# Substitutions in a nanobody against the RteC protein of Prevotellaceae

Target, RteC: MTNKRKLKKAINKICNDLFAECIAYSLYNGKHDNENVDTILASIININSDFVKRISHPEPGMKPKSYYKKILNDFDKSIYEVIDNICNLG

Starting nanobody, numbered sequentially rather than by an antibody scheme: QWQLVESGGGLVQAGGSLRLSCTASGVPLRRADTGWYRQTAGNEREWVAFIHMTARIAYADSVKGRFTISRDNAKNTVYLQMNSLKPEDTAVYYCAARGLFQEEPSWGQGTPVTVSS

Folding the sequences together gives this model.
């Protein structure tokens, strides 16, 4: 369950689902929220790319359990900020 | 794993209303997708309603317009307001929640609802 490929797949799925959620909001809520939508979409793309890179290139000298735990904690934090931002689009 | 406790079930006459509650401990429901399901004897669980962690809501066609799902983040509770109840709504109602990296949802024990004609 902890191999790199599965973790990348989970991160990609979470980010893609949030991207789709944000797009659905844009389709139903009209023009004046588009700048906030675009900002959130950009952050999802950056988070997705950043965390996939972190999984691929772990910090030298760290124990694998330690750096994956840090990656997951940092990812959770970033994703919950995105979720809050999507929630506030209404 | 989370602890989910349903409440609010009971016996009600057709046309009546009930409000089900699902209270979680351990993890905030605003960080989870939460759903209500129901099951009659010998059948698979049927999805009823869903609230995404972003607050997006969806309903099964059979309950749309009659049931309302909501979330109170301060009480860490998701509600199902069931109005205009029909005998076919008779079932055990279950709350389920799944967090961000969780593969399998966590389930409550269920709360029985009986709608008499």
């Amino acid at each position: 369950m902890t191999n790199k490929r599965k973790l990348k797949k989970a991160i990609n799925k979470i980010c893609n689902d949030l991207f789709a959620e944000c797009i659905a909001y844009s389709l139903y809520n009209g023009k004046h929220d588009n700048e906030n939508v675009d900002t959130i979409l950009a952050s999802i793309i950056n988070i997705n790319s950043d965390f996939v890179k972190r999984i691929s290139h772990p910090e030298p000298g760290m124990k694998p359990k330690s750096y994956y735990k840090k990656i997951l904690n940092d990812f959770d934090k970033s994703i919950y900020e995105v979720i809050d931002n999507i929630c506030n689009l209404g | 794993q989370w602890q989910l406790v349903e409440s609010g079930g009971g016996l009600v006459q057709a046309g009546g209303s009930l409000r089900l509650s699902c209270t979680a401990s351990g993890v905030p429901l605003r960080r989870a997708d939460t759903g209500w399901y129901r099951q009659t004897a010998g059948n698979e669980r049927e999805w009823v309603a869903f609230i995404h962690m972003t607050a997006r809501i969806a309903y099964a066609d059979s309950v749309k317009g009659r049931f309302t799902i909501s979330r109170d983040n301060a009480k860490n509770t998701v509600y199902l307001q069931m109005n205009s109840l029909k005998p076919e709504d008779t079932a055990v109602y279950y709350c389920a929640a799944r967090g961000l990296f969780q593969e399998e949802p966590s389930w409550g024990q269920g709360t029985p609802v009986t709608v008499s004609s």

All structures and binding effects described here were inferred by computation, and none was measured.

## p.Arg56Lys

The starting nanobody served as the first template, the best design so far against which a mutant was compared. Lysine replaced its CDR2 residue Arg56, which lay against target Glu21 and formed a salt bridge with it. Predicted affinity fell, and the mutant could not be placed reliably on the target. Since the charge was preserved, arginine's reach or its flat guanidinium group probably mattered.

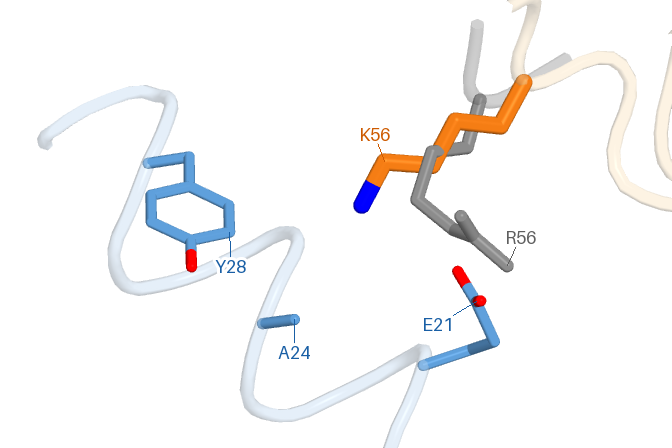
The p.Arg56Lys site, with the old side chain in gray, the new one in orange, and target Glu21, Ala24 and Tyr28 in blue. Each close-up shows one of several predicted models, with close polar atoms joined by dashes; the discussion ignores those that don't recur across predictions.

## p.Arg30Phe

In CDR1, Arg30 formed a salt bridge with target Asp84. Substituting phenylalanine was expected to reduce affinity. No dependable model of the complex emerged, but an uncharged ring cannot pair with a carboxylate as arginine does, which may explain the loss.

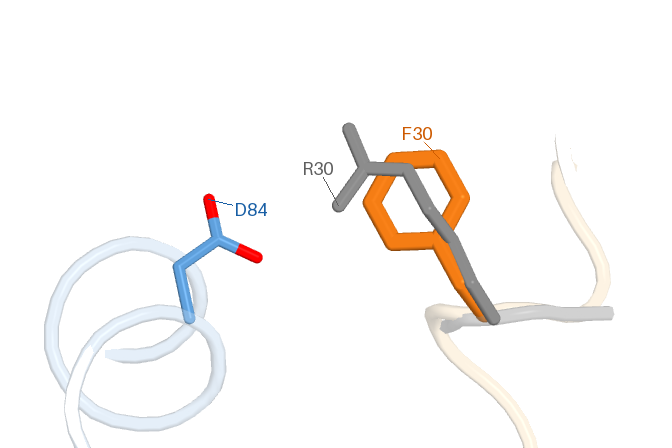
Substitution p.Arg30Phe beside target Asp84.

## p.Arg31Lys

The next CDR1 residue, Arg31, rested on target Tyr80 and was changed to lysine. Computed binding stayed about level, so the template kept arginine. Lys31 still touched Tyr80 and added a salt bridge to target Asp76, whose benefit may have been offset by the cost of stripping water from both charges.

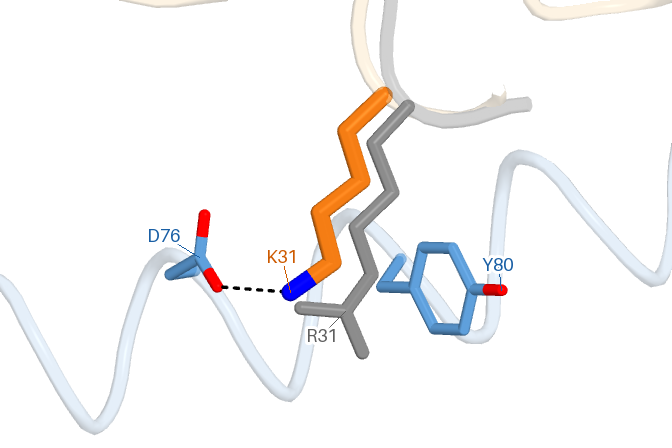
Substitution p.Arg31Lys with target Asp76 and Tyr80.

## p.His52Phe

Phenylalanine replaced His52, a CDR2 residue in contact with target Glu21. This mutant ranked about level with the template and was not retained. The new ring only grazed Glu21, suggesting that the histidine contact contributed little in this template.

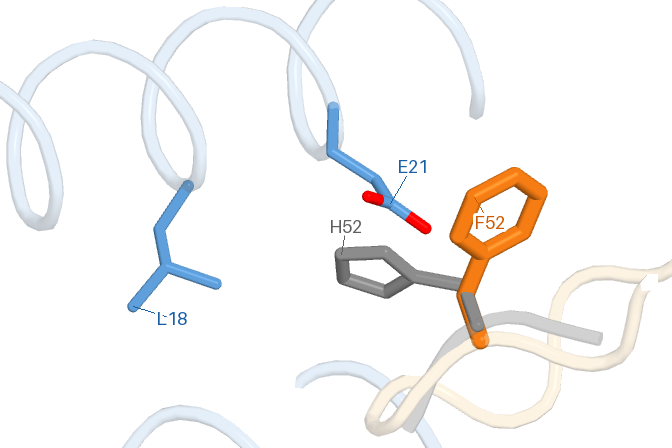
Substitution p.His52Phe near target Leu18 and Glu21.

## p.Thr54Leu

Thr54 in CDR2 hydrogen-bonded to target Glu21 and nestled against that residue, Ile83 and Ile86. With leucine in its place, predicted affinity was lower. The bound arrangement was uncertain, but leucine lacks a hydroxyl and is bulkier, so it probably suited this partly polar site poorly.

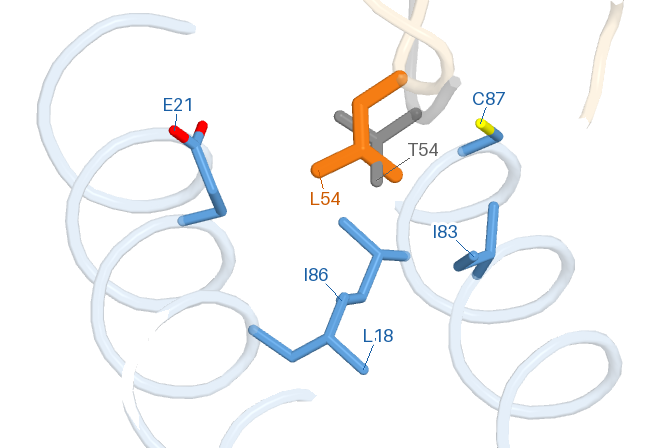
Substitution p.Thr54Leu among target Leu18, Glu21, Ile83, Ile86 and Cys87.

## p.Phe101Thr

Threonine was substituted for CDR3 residue Phe101, whose ring contacted Ala10, Ile14, Leu72 and Phe75 on the target's helices. Computed binding went down, and no binding mode could be assigned with confidence. A small, polar side chain presumably left much of this hydrophobic patch uncovered.

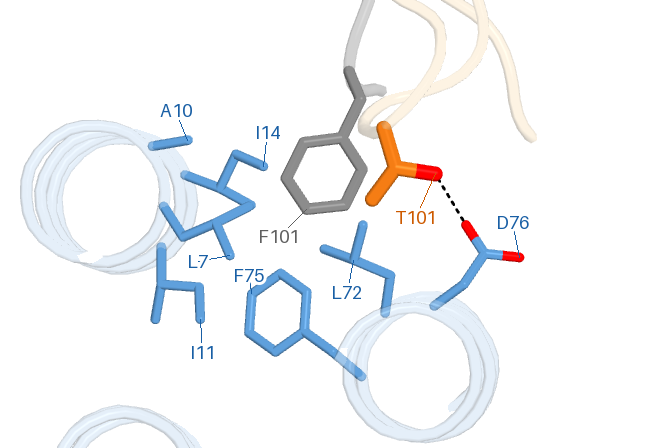
Substitution p.Phe101Thr with target Leu7, Ala10, Ile11, Ile14, Leu72, Phe75 and Asp76.

## p.Met53Val

Met53 in CDR2, which leaned on target Ile83, was shortened to valine. Predicted affinity was essentially unchanged, and methionine stayed in the template. Val53 still reached Ile83, which apparently sufficed here, although nanobody Leu100 lost its contact with target Ile79.

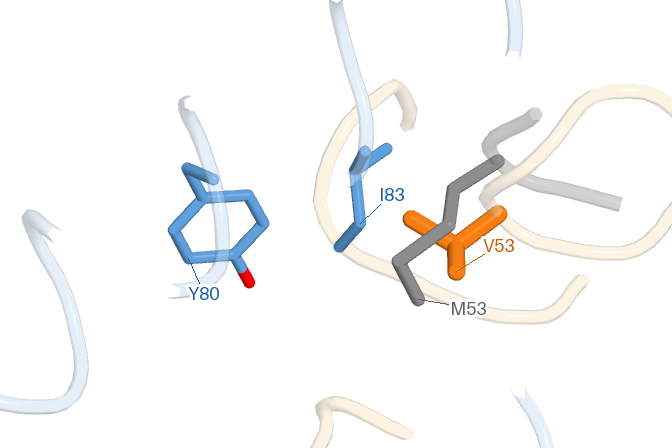
Substitution p.Met53Val near target Tyr80 and Ile83.

## p.Arg56Ala

Arg56, the CDR2 salt-bridge partner of target Glu21, was cut back to alanine. The mutant ranked lower and gave no trustworthy bound structure. Alanine offers neither charge nor reach, and together with the lysine result this pointed to a preference for arginine itself.

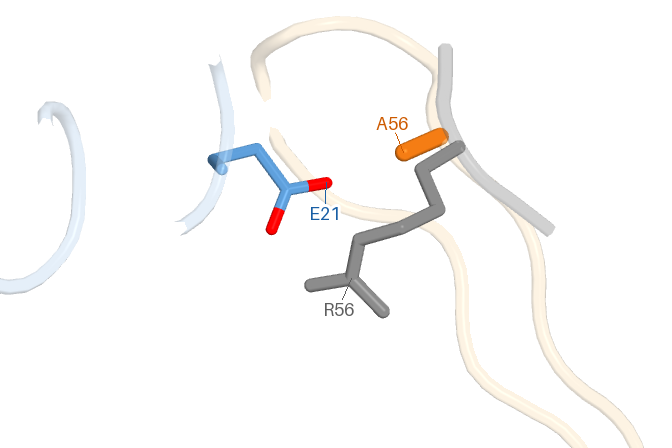
Substitution p.Arg56Ala opposite target Glu21.

## p.Arg31Tyr

Tyrosine replaced Arg31, the CDR1 residue lying against target Tyr80. Predicted affinity rose, and this mutant became the template. Tyr31 kept the Tyr80 contact, extended over target Ile83 and Asp84, and hydrogen-bonded to Asp84. A broad ring with a polar tip seemed well matched to a helix face that mixed hydrophobic and acidic side chains.

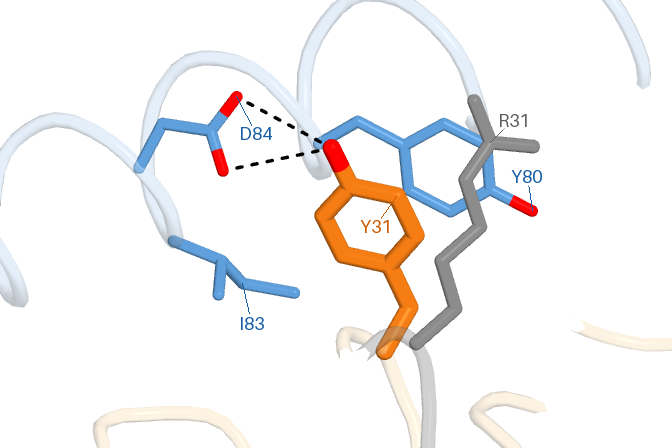
Substitution p.Arg31Tyr with target Tyr80, Ile83 and Asp84.

## p.Thr34Ile

Thr34 in CDR1 had no persistent contact with the target and was changed to isoleucine. Computed binding went down relative to the Tyr31 template. Ile34 made no lasting contact either, so the interface contacts did not explain the result; an indirect effect on loop shape was one possibility.

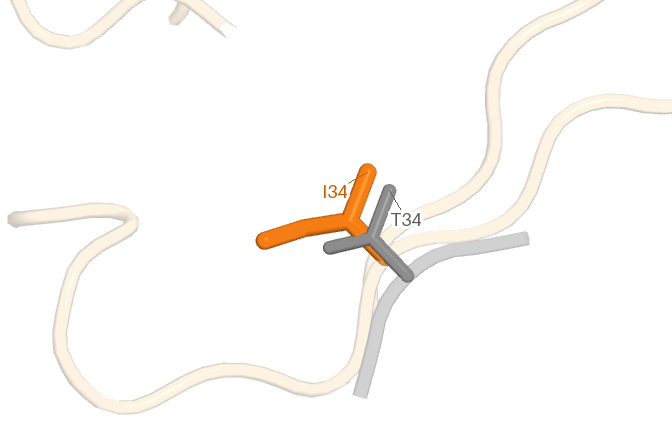
Substitution p.Thr34Ile, with no target residue close enough to be drawn.

## p.His52Tyr

His52, which touched target Glu21 from CDR2, was this time exchanged for tyrosine. The substitution was expected to reduce affinity. Tyr52 had no stable target contact, although nanobody Thr54 regained the hydrogen bond to Glu21 seen in the starting design. Phenylalanine had been tolerated, so the extra hydroxyl may have been hard to accommodate, but the two were tested on different templates.

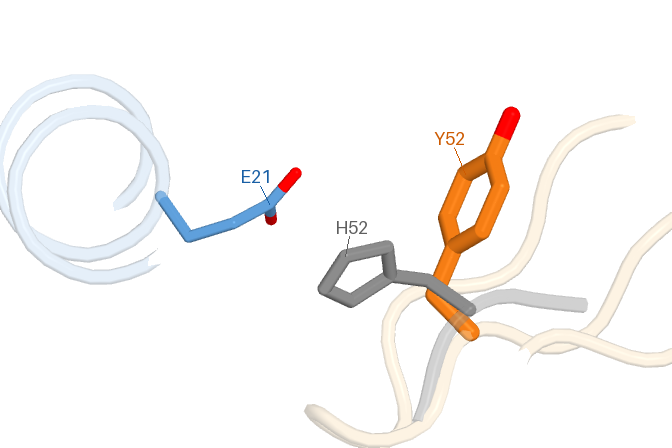
Substitution p.His52Tyr near target Glu21.

## p.Tyr31Pro

Proline replaced Tyr31 in CDR1, which covered target Tyr80, Ile83 and Asp84 and hydrogen-bonded to the last of these. Predicted affinity fell sharply, and the nanobody's position on the target became uncertain. Besides removing the aromatic ring and hydroxyl, proline restricts the backbone and may have distorted the loop.

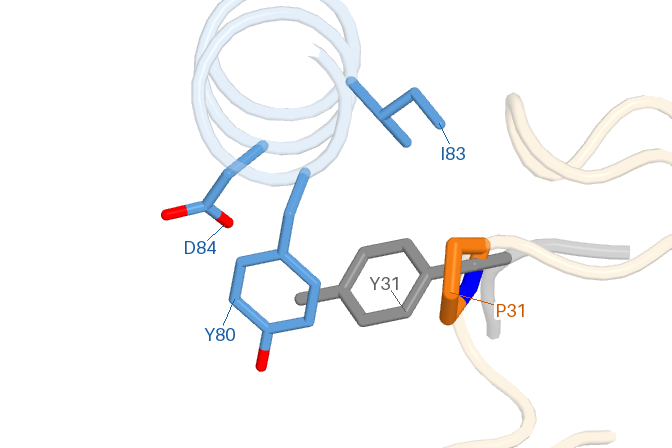
Substitution p.Tyr31Pro beside target Tyr80, Ile83 and Asp84.

## p.Met53Val on the Tyr31 template

Valine again replaced Met53, the CDR2 residue touching target Ile83. This time the mutant ranked far lower, with no reliable model of the complex. The two templates differed only at position 31, so the effect of valine appeared to depend on that residue. Tyr31 and Met53 both contacted Ile83, and their packing may have been coupled.

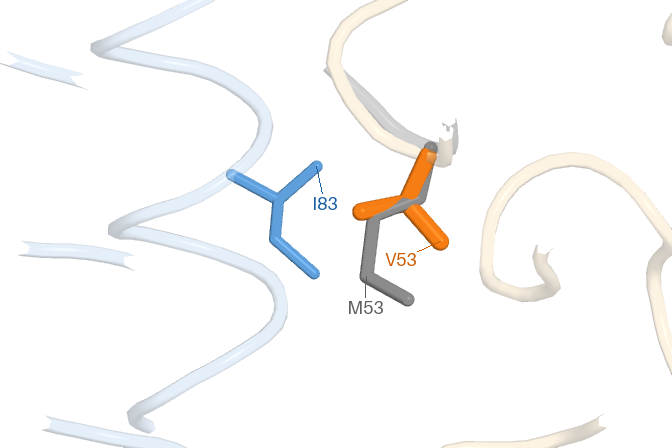
Substitution p.Met53Val next to target Ile83.

## p.Phe101Trp

In the current template, CDR3 residue Phe101 contacted target Ala10, Ile11, Ile14, Leu72 and Phe75. Replacing it with tryptophan was expected to enhance affinity, and Trp101 joined Tyr31 in the template. The indole kept those contacts, reached target Leu7 and hydrogen-bonded to target Asp76. Its larger surface and ring NH probably both helped, consistent with the lower ranking of the small threonine.

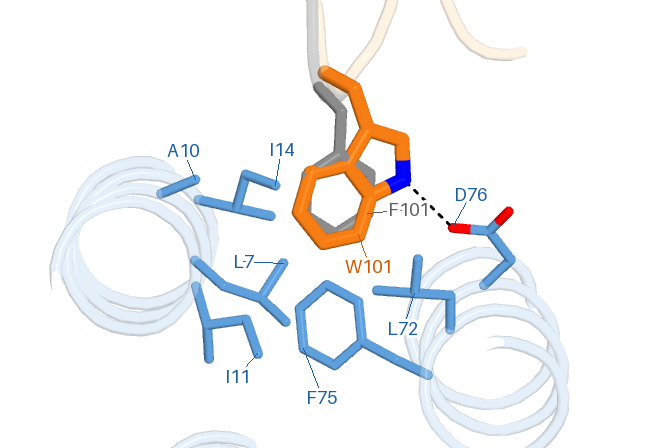
Substitution p.Phe101Trp among target Leu7, Ala10, Ile11, Ile14, Leu72, Phe75 and Asp76.

## p.Tyr31Val

Valine was substituted for Tyr31, the CDR1 contact to target Tyr80, Ile83 and Asp84. Predicted affinity was lower. Val31 still touched Tyr80 and Ile83 but lost both the packing and the hydrogen bond with Asp84, while nanobody Leu100 lost contact with Tyr80. A short hydrophobic side chain apparently supplied only part of what tyrosine offered.

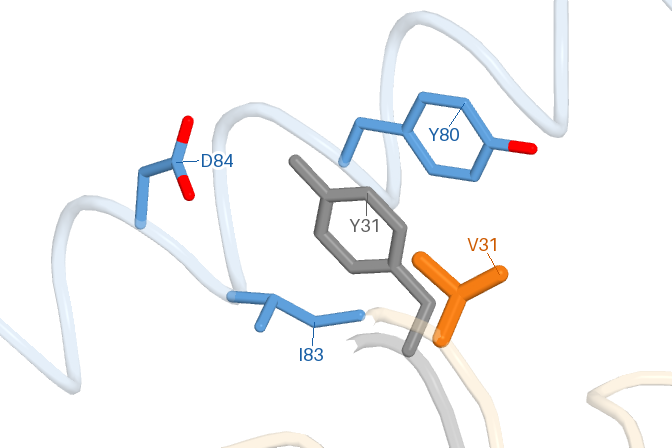
Substitution p.Tyr31Val with target Tyr80, Ile83 and Asp84.

## p.Leu100Phe

Leu100 in CDR3, which sat against target Ile14, Ile79 and Tyr80, was changed to phenylalanine. Computed binding went up, and the substitution was carried into the template. Phe100 retained these partners and added target Asp76 and Ile83. The wider ring probably filled the mostly hydrophobic space between the helices more completely.

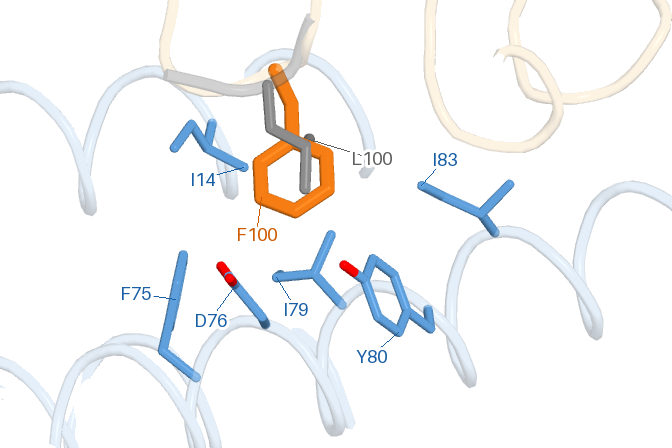
Substitution p.Leu100Phe among target Ile14, Phe75, Asp76, Ile79, Tyr80 and Ile83.

## p.Ala55Phe

Phenylalanine replaced Ala55, a CDR2 residue that only brushed target Cys87. The mutant ranked lower, so alanine stayed. Phe55 made new contacts with target Tyr25 and Ile86, which did not account for the decline. Fitting the ring may have cost more in loop strain than the added packing returned.

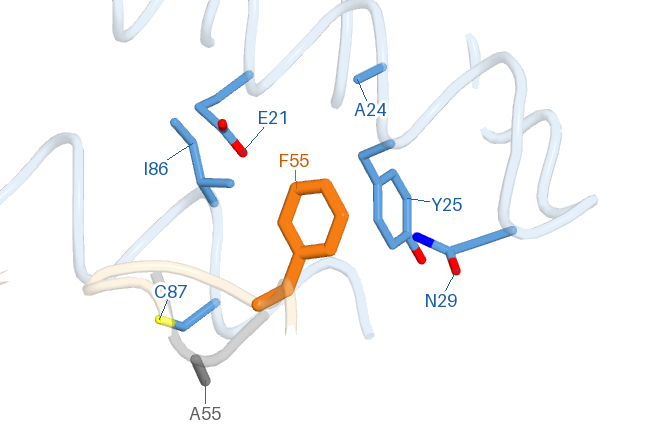
Substitution p.Ala55Phe with target Glu21, Ala24, Tyr25, Asn29, Ile86 and Cys87.

## p.Arg31Tyr + p.Leu100Phe + p.Phe101Trp

The best design combined these substitutions. Its predicted affinity was far higher than that of the starting nanobody, and its interface was modelled with confidence.

Final sequence: QWQLVESGGGLVQAGGSLRLSCTASGVPLRYADTGWYRQTAGNEREWVAFIHMTARIAYADSVKGRFTISRDNAKNTVYLQMNSLKPEDTAVYYCAARGFWQEEPSWGQGTPVTVSS

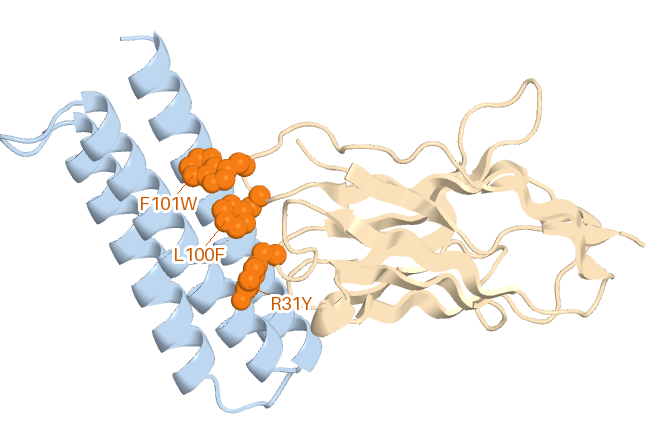
The whole final complex, with the target in pale blue, the nanobody in pale orange and the side chains changed by p.Arg31Tyr + p.Leu100Phe + p.Phe101Trp as orange spheres.

The predictions favored large aromatic side chains against the target's helices. In CDR3, Trp101 covered the hydrophobic patch around target Ile14, Leu72 and Phe75 and hydrogen-bonded to Asp76, while Phe100 spanned from target Ile14 to Ile79, Tyr80 and Ile83. In CDR1, Tyr31 combined packing along that same helix face with a hydrogen bond to target Asp84.

Around these rings, the predictions favored arginines at nanobody positions 30 and 56, paired with target Asp84 and Glu21 respectively. They also favored the small, hydroxyl-bearing Thr54 and, once Tyr31 was present, the long, flexible Met53. They argued most strongly against proline at nanobody position 31 and against Val53 alongside Tyr31. Shrinking the aromatics at 31 or 101 was also disfavored, as were the bulkier Ile34, Tyr52, Leu54 and Phe55.